# Editing an antibody against 3-dehydroquinate dehydratase

The target is 3-dehydroquinate dehydratase from Enterobacterales, an enzyme of the shikimate pathway. The sequence used here may cover only part of the protein. The site consists of a strand, the loop that follows it, and nearby parts of a helix and another strand.

Target sequence: MRMPAGVKVIMSNHDFHKTPAQEDIIYRLRRMQDLGADLPKIAVMPQSPQDVLTLLAATLTMKEKYATRPLITMSMANPWR

The starting binder is an antibody Fv, with heavy and light variable domains: VH: QVQLVQSGAEVKKPGSSVKVSCKASGGSFSNRLISWVRQAPGQGLEWMGWIFPKNGVTNYAQKFQGRVIITADESSNTAYMELNSLKSEDTAVYYCAKLIFPGVRVPGDDEDEDIDIWGQGTMVTVSS VL: DIVLTQTPLSLPVSLGDQASISCRSSQSYVDFDGNSSLHWYLQKPGQSPKLLIYKASNRYSGVPDRFSGSGSGTDFTLKISRVEAEDLGVYFCSQSDGDLAVTFGAGTKLELK

In silico complex, binder last:
């Protein structure tokens, strides 16, 4: 399917209860990219400070190895508080 | 059959604040995004924000950022919307609602349910 | 910000007419499985909005089959095959963006000629 010029396809996945494993985060972002999203986004809920590090590591790997467009990764809370 | 029941009508003076409550009955709302939507007389619908009561995560419409505070008390199954620094243009019916958000994952399910529920609305009148 | 443009803003009809309402979004917003976030509501005087169509084309429980939704991407249409008196009121489309912020269209008043 073709969109009119200047129209972006924004694709999102939100998890309000947990942070998936690093490889699952990368899988979801790659799937959105492969499905034609102009802006893949994932937002996840940390249950520990380690979950924030997991998301950051997934983001770095995605950006360095696989990403061909901008992406958004978000940890929805601050577990250090 | 979850129902959302809101607090009664309020009359407020400019510069004051209002806090409207929204109680879920017939089930829990803690694993659902609860939105607040207002409608000025004769006007359209205006989304104000939502809360995920289980963990307190919120999102506010930019227009209301800094004036609106949405909270929830999971133990009483009640959400609240507080709007500060009231002006006459804030006169409206305020609704709480569970809206359908595709692609949201919540506890106990792989995805949030495709259920749409609106409270009865709360008239807030701001006048001198 | 999403811009949702509804047309027409007023739609005079006779009972039994077919009615068609358009909603156009500035961007395409879908979930991980390709589901649209575009929904259609009817609001009758003195009532809360009632959902008619969700995710562009799915009829909500209890909604008569004379209501149908279609479209994808940025262009969406609600159709009523044969307008009945109970269908009169204001129709709104809504859409959520990538941060799950919601926008409503300005509304279309379906009214008798």

Numbering is sequential along each chain. Antibody residues are marked heavy or light, and all others belong to the target. Every structure and every change in binding here is a prediction, not a measurement.

At the start, light CDR-L1 runs along the target strand from K8 to S12, pairing backbone to backbone. Light CDR-L3 reaches H14, F16 and K41, while the heavy loops gather around F16 and its neighbours. Each design makes one edit to the baseline, the best sequence so far.

1. What does light Y29W do in CDR-L1? Predicted binding is reduced. Tryptophan lies against target I10 just as tyrosine does, but next door, light S28 loses its backbone hydrogen bond with K8. The larger ring may be nudging the loop away from the strand it pairs with.

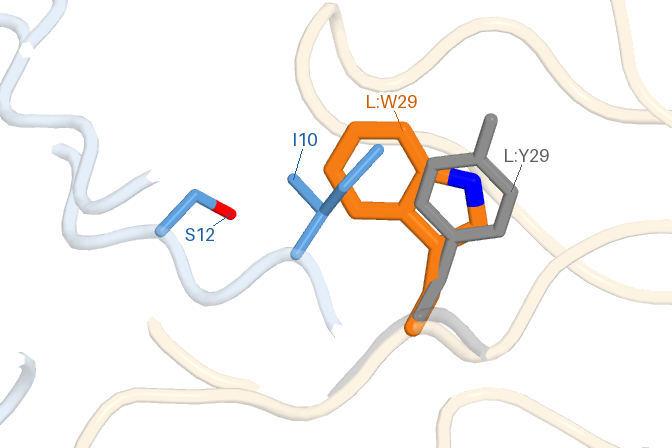
Light Y29W beside target I10 and S12, with the old side chain in gray, the new one in orange and target residues in blue. Throughout, dashed lines are the polar contacts of just the one model drawn; some don't hold up in repeat predictions, and the text doesn't count them.

2. How does light L100F fare in CDR-L3? It underperforms badly in silico. The leucine rests against target H14 and F16, and with phenylalanine the antibody can no longer be placed reliably on the target. A rigid ring may not fit the space, though there is no trustworthy structure to confirm that.

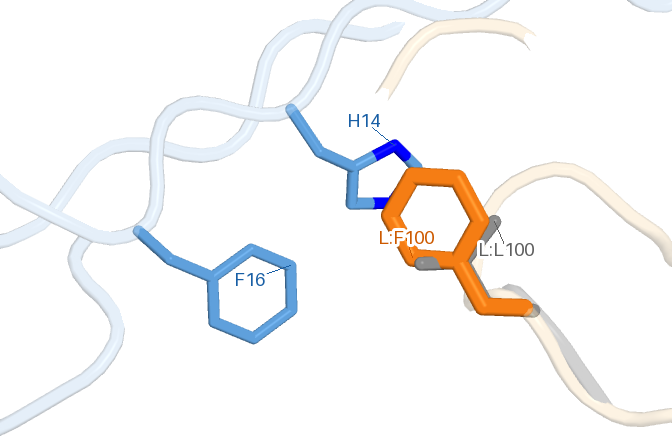
Light L100F, laid onto the earlier design's pose, with target H14 and F16.

3. And light L100E, at the same position? This edit is predicted to be harmful. The modelled binding mode is again uncertain, so no new contacts can be described. Target K41 is nearby, but a charged glutamate is probably a poor substitute for a nonpolar side chain against the rings of H14 and F16.

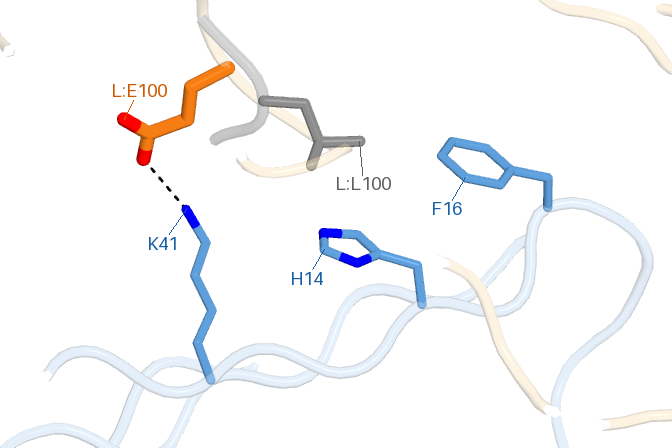
Light L100E with target H14, F16 and K41.

4. What about the shorter acid, light L100D? Predicted affinity falls, and the complex remains unsettled in the model. Aspartate is close to leucine in size and branching, which suggests that shape alone is not enough where the side chain meets H14 and F16.

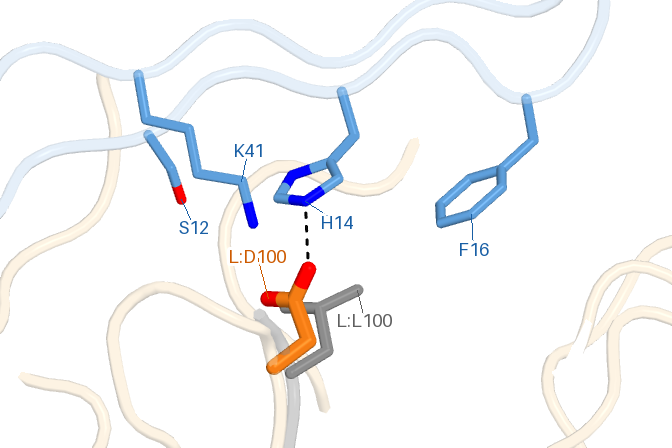
Light L100D with target S12, H14, F16 and K41.

5. What happens with light G98D, a little earlier in CDR-L3? Predicted binding is improved. Glycine offers only backbone hydrogen bonds, to target H14 and K41. Aspartate keeps these, sits against I10 and K41, and forms a salt bridge with K41, which already pairs with light D99. Light Q27 also settles against K8. The gain plausibly comes from adding a side chain whose charge complements the lysine. This design becomes the baseline.

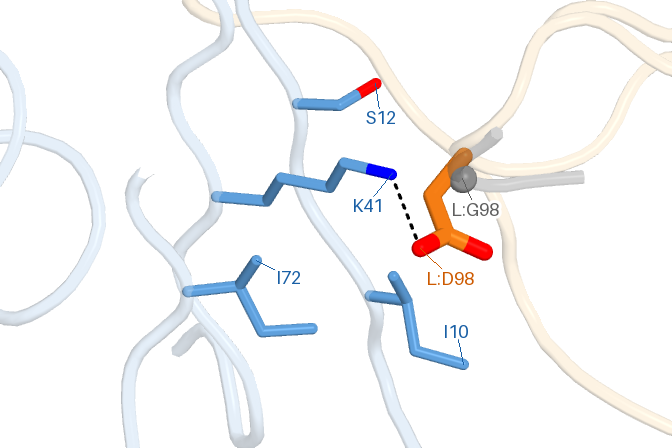
Light G98D with target I10, S12, K41 and I72.

6. How does light D31L, in CDR-L1, affect things? It is predicted to diminish binding sharply. Both residues only graze target M11 and S12, so the direct contacts do not explain the drop. The losses appear in CDR-H3, where heavy R105 gives up its backbone hydrogen bonds with H14 and F16 and its packing against D15. The aspartate may help hold the loops in position.

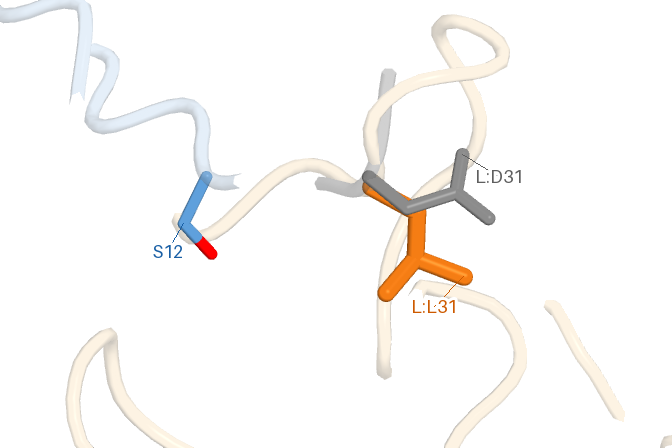
Light D31L with target S12.

7. Turning to CDR-H3, what comes of heavy P107Y? The design underperforms the baseline in silico. Tyrosine touches target H17, as proline does, and light Y29 gains a hydrogen bond to S12. However, light Q27 and light S28 lose their hold on K8. One reading is that the bulky ring shifts the whole antibody, loosening the far end of the interface.

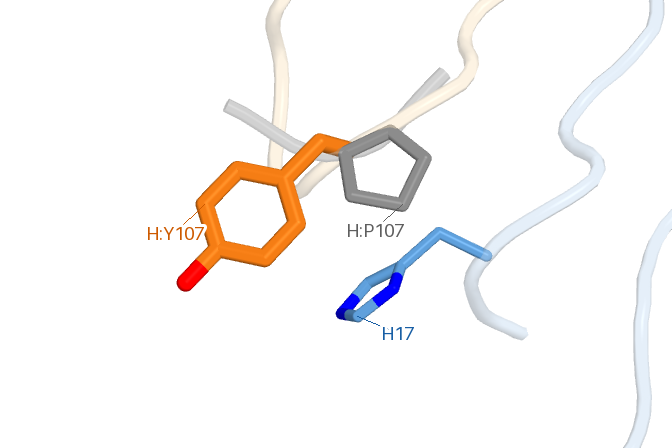
Heavy P107Y with target H17.

8. What is the effect of light Y29V? Predicted affinity falls steeply. Where tyrosine lies against target I10, the short valine hardly reaches it. Light Q27 also lets go of K8, and heavy R105 loses its backbone hydrogen bond with F16. The ring's contact with I10 seems to steady more than its own corner of the site.

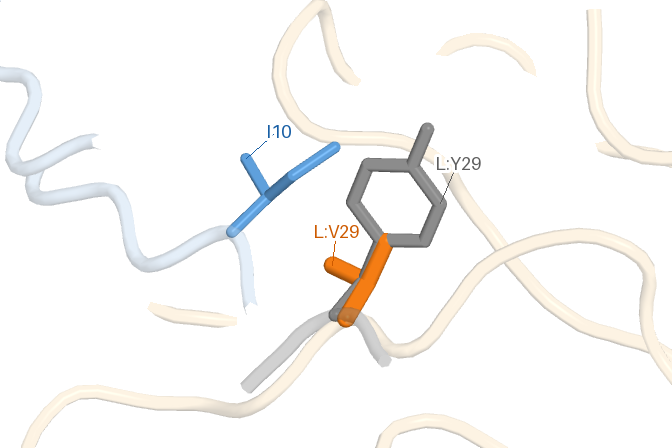
Light Y29V with target I10.

9. What if the aspartate in CDR-L3 becomes valine, light D98V? The edit is predicted to be very harmful. Valine preserves the packing against target I10 and K41 and the backbone hydrogen bonds to H14 and K41, but it cannot form the salt bridge. Light Q27 loses its contacts with K8 too. Taken with design 5, this suggests that the negative charge matters here more than simply filling the space.

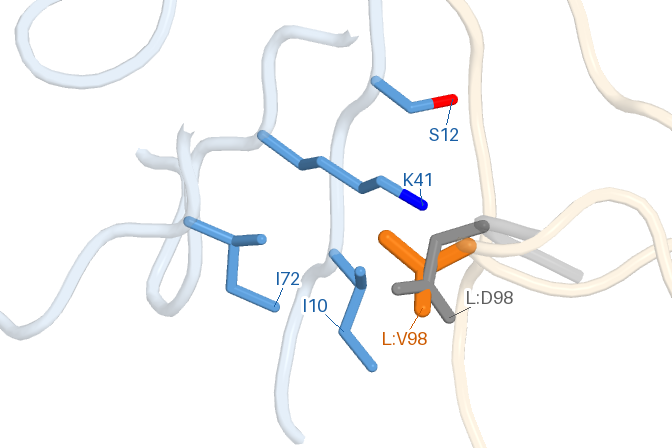
Light D98V with target I10, S12, K41 and I72.

10. How does light V30L do, in the middle of CDR-L1? It outperforms the baseline in silico. Like valine, leucine pairs its backbone with target I10 and S12 and leans its side chain on M11. The contact partners are the same, so they leave the gain unexplained, although a longer nonpolar side chain might cover the methionine more fully. The edit is carried forward.

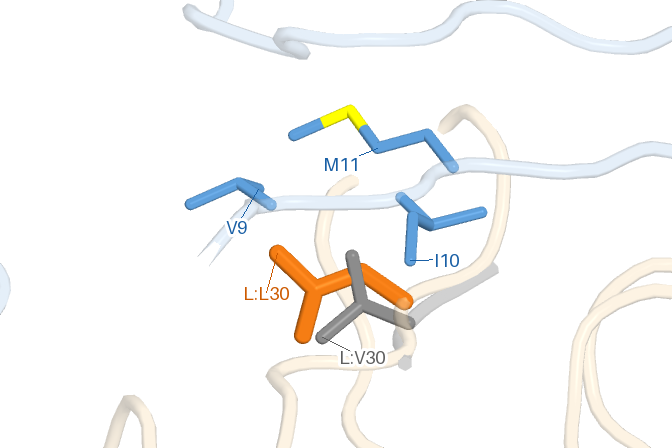
Light V30L with target V9, I10 and M11.

11. Where does light L100M land? Predicted binding is greatly reduced. Methionine still meets target H14 and F16. Elsewhere, heavy R105 loses its salt bridge with D15 and moves away from the like-charged K18, which pairs with heavy D109. These shifts offer no clear cause. Since aromatic, acidic and now flexible replacements all underperform, the position probably needs both leucine's shape and its nonpolar character.

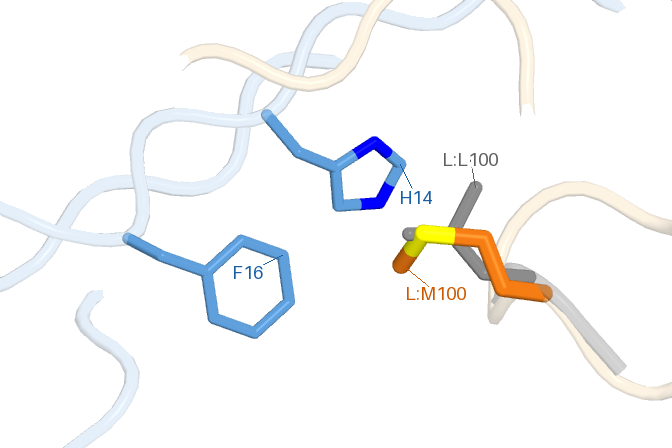
Light L100M with target H14 and F16.

12. What does light Y29L bring? Another steep fall in predicted affinity. Tyrosine's contact with target I10 disappears, and leucine finds no lasting partner. Light L30 picks up V9, but light Q27 loses its hydrogen bond to K8, and heavy R105 parts from both D15 and K18. With valine and leucine very costly and tryptophan less so, this position appears to favor an aromatic ring of tyrosine's size.

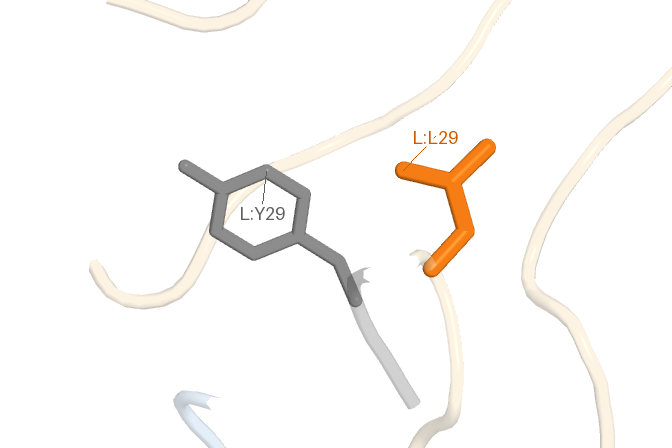
Light Y29L, with the old binder laid onto the new pose and no target residue close enough to draw.

13. Over in CDR-H1, how does heavy L33P perform? It is predicted to diminish binding severely. The leucine is one of several side chains surrounding target F16, and proline makes no consistent contact with the target. Light Q27 also loses its hydrogen bond to K8. Proline likely leaves a gap beside F16, and it may distort the local backbone as well.

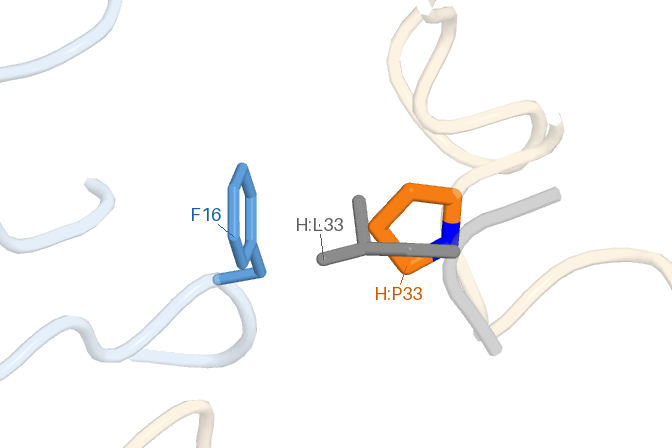
Heavy L33P with target F16.

14. What about heavy P107A in CDR-H3? Predicted binding is essentially unchanged. Alanine only brushes target H17, where proline sits against it. Heavy R105 loses the salt bridge with D15, while heavy D109 gains one with K18. Together with design 7, this suggests that the position tolerates a small side chain more readily than a large one. The baseline keeps its proline.

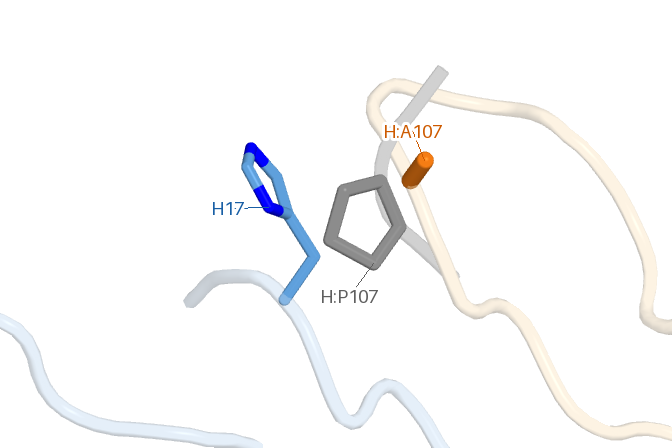
Heavy P107A with target H17.

15. What follows from light F32L in CDR-L1? The edit is predicted to boost binding. In the baseline, phenylalanine lies against target N13, R28 and R31 and has a backbone hydrogen bond with S12. Leucine drops that bond but keeps the packing, and it recovers contacts seen in the starting design: packing against M32 and a backbone hydrogen bond to R31. The smaller side chain may seat more comfortably against the helix. Heavy D109 also pairs with K18 as heavy R105 leaves D15 and K18, but the same exchange occurs in design 11, so it is a doubtful explanation. This is the new baseline.

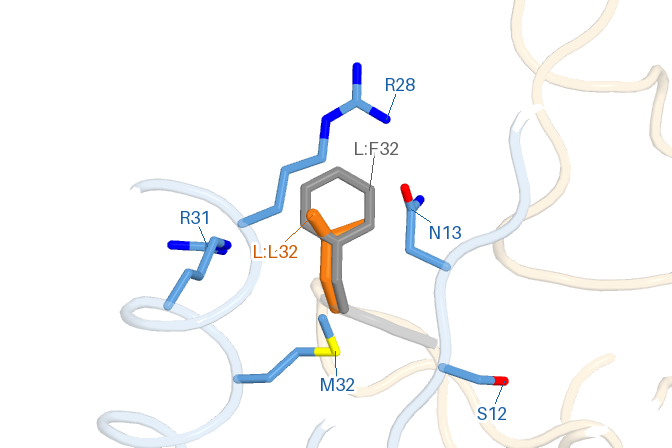
Light F32L with target S12, N13, R28, R31 and M32.

16. And heavy V106T in CDR-H3? It is predicted to be harmless, with no real gain. Valine's backbone hydrogen bond to target H17 gives way to a glancing contact from the similarly shaped threonine, while heavy G103 gains a backbone hydrogen bond to N13. The changes may roughly cancel, and valine stays.

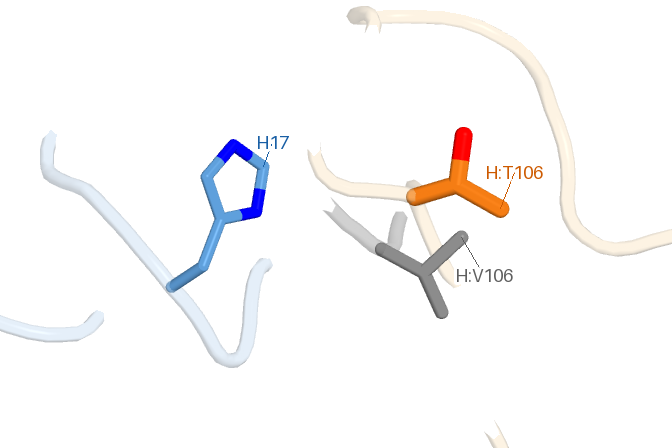
Heavy V106T with target H17.

The best design overall is design 15, which combines light G98D, light V30L and light F32L. Its predicted binding is greatly improved over the start, and its interface is modelled with confidence.

Final sequences: VH: QVQLVQSGAEVKKPGSSVKVSCKASGGSFSNRLISWVRQAPGQGLEWMGWIFPKNGVTNYAQKFQGRVIITADESSNTAYMELNSLKSEDTAVYYCAKLIFPGVRVPGDDEDEDIDIWGQGTMVTVSS VL: DIVLTQTPLSLPVSLGDQASISCRSSQSYLDLDGNSSLHWYLQKPGQSPKLLIYKASNRYSGVPDRFSGSGSGTDFTLKISRVEAEDLGVYFCSQSDDDLAVTFGAGTKLELK

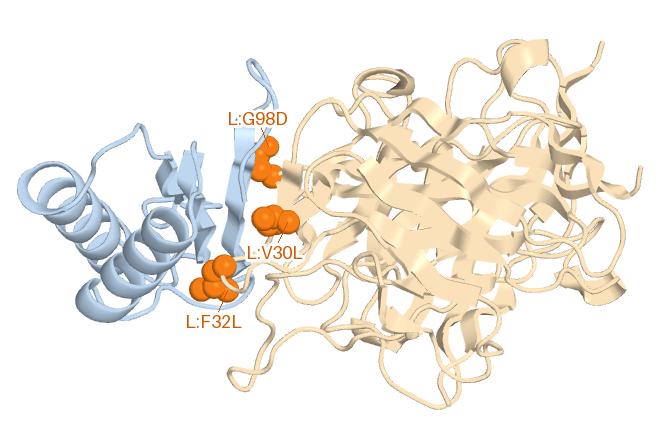
The whole final complex, with the target in pale blue, the binder in pale orange and the side chains that differ from the start as orange spheres.

So what does this target want from a binder? The predictions favor a loop that pairs its backbone with the strand from K8 to S12, as light S28 and light L30 do. Along that loop they favor tyrosine at light 29 against I10, leucine at light 30 over M11, and leucine at light 32 against the helix residues R28, R31 and M32. Aspartate is preferred to leucine at light 31, even though it has little direct contact.

Around target F16, the predictions favor a nonpolar enclosure. Heavy L33 and light L100 are sensitive parts of it, and heavy W50, F52 and V104 complete it but are untested. The backbone of heavy G103 and R105 pairs with this same stretch of the target. Target K41 is best met with an acid at light 98, alongside light D99.

The edits to avoid, by these predictions, are aliphatic or oversized side chains at light 29, valine at light 98, proline at heavy 33, and any of the tested replacements for light L100. There is more freedom near target H17, where heavy 106 accepts threonine and heavy 107 accepts alanine, though a bulky ring at heavy 107 is expected to weaken binding.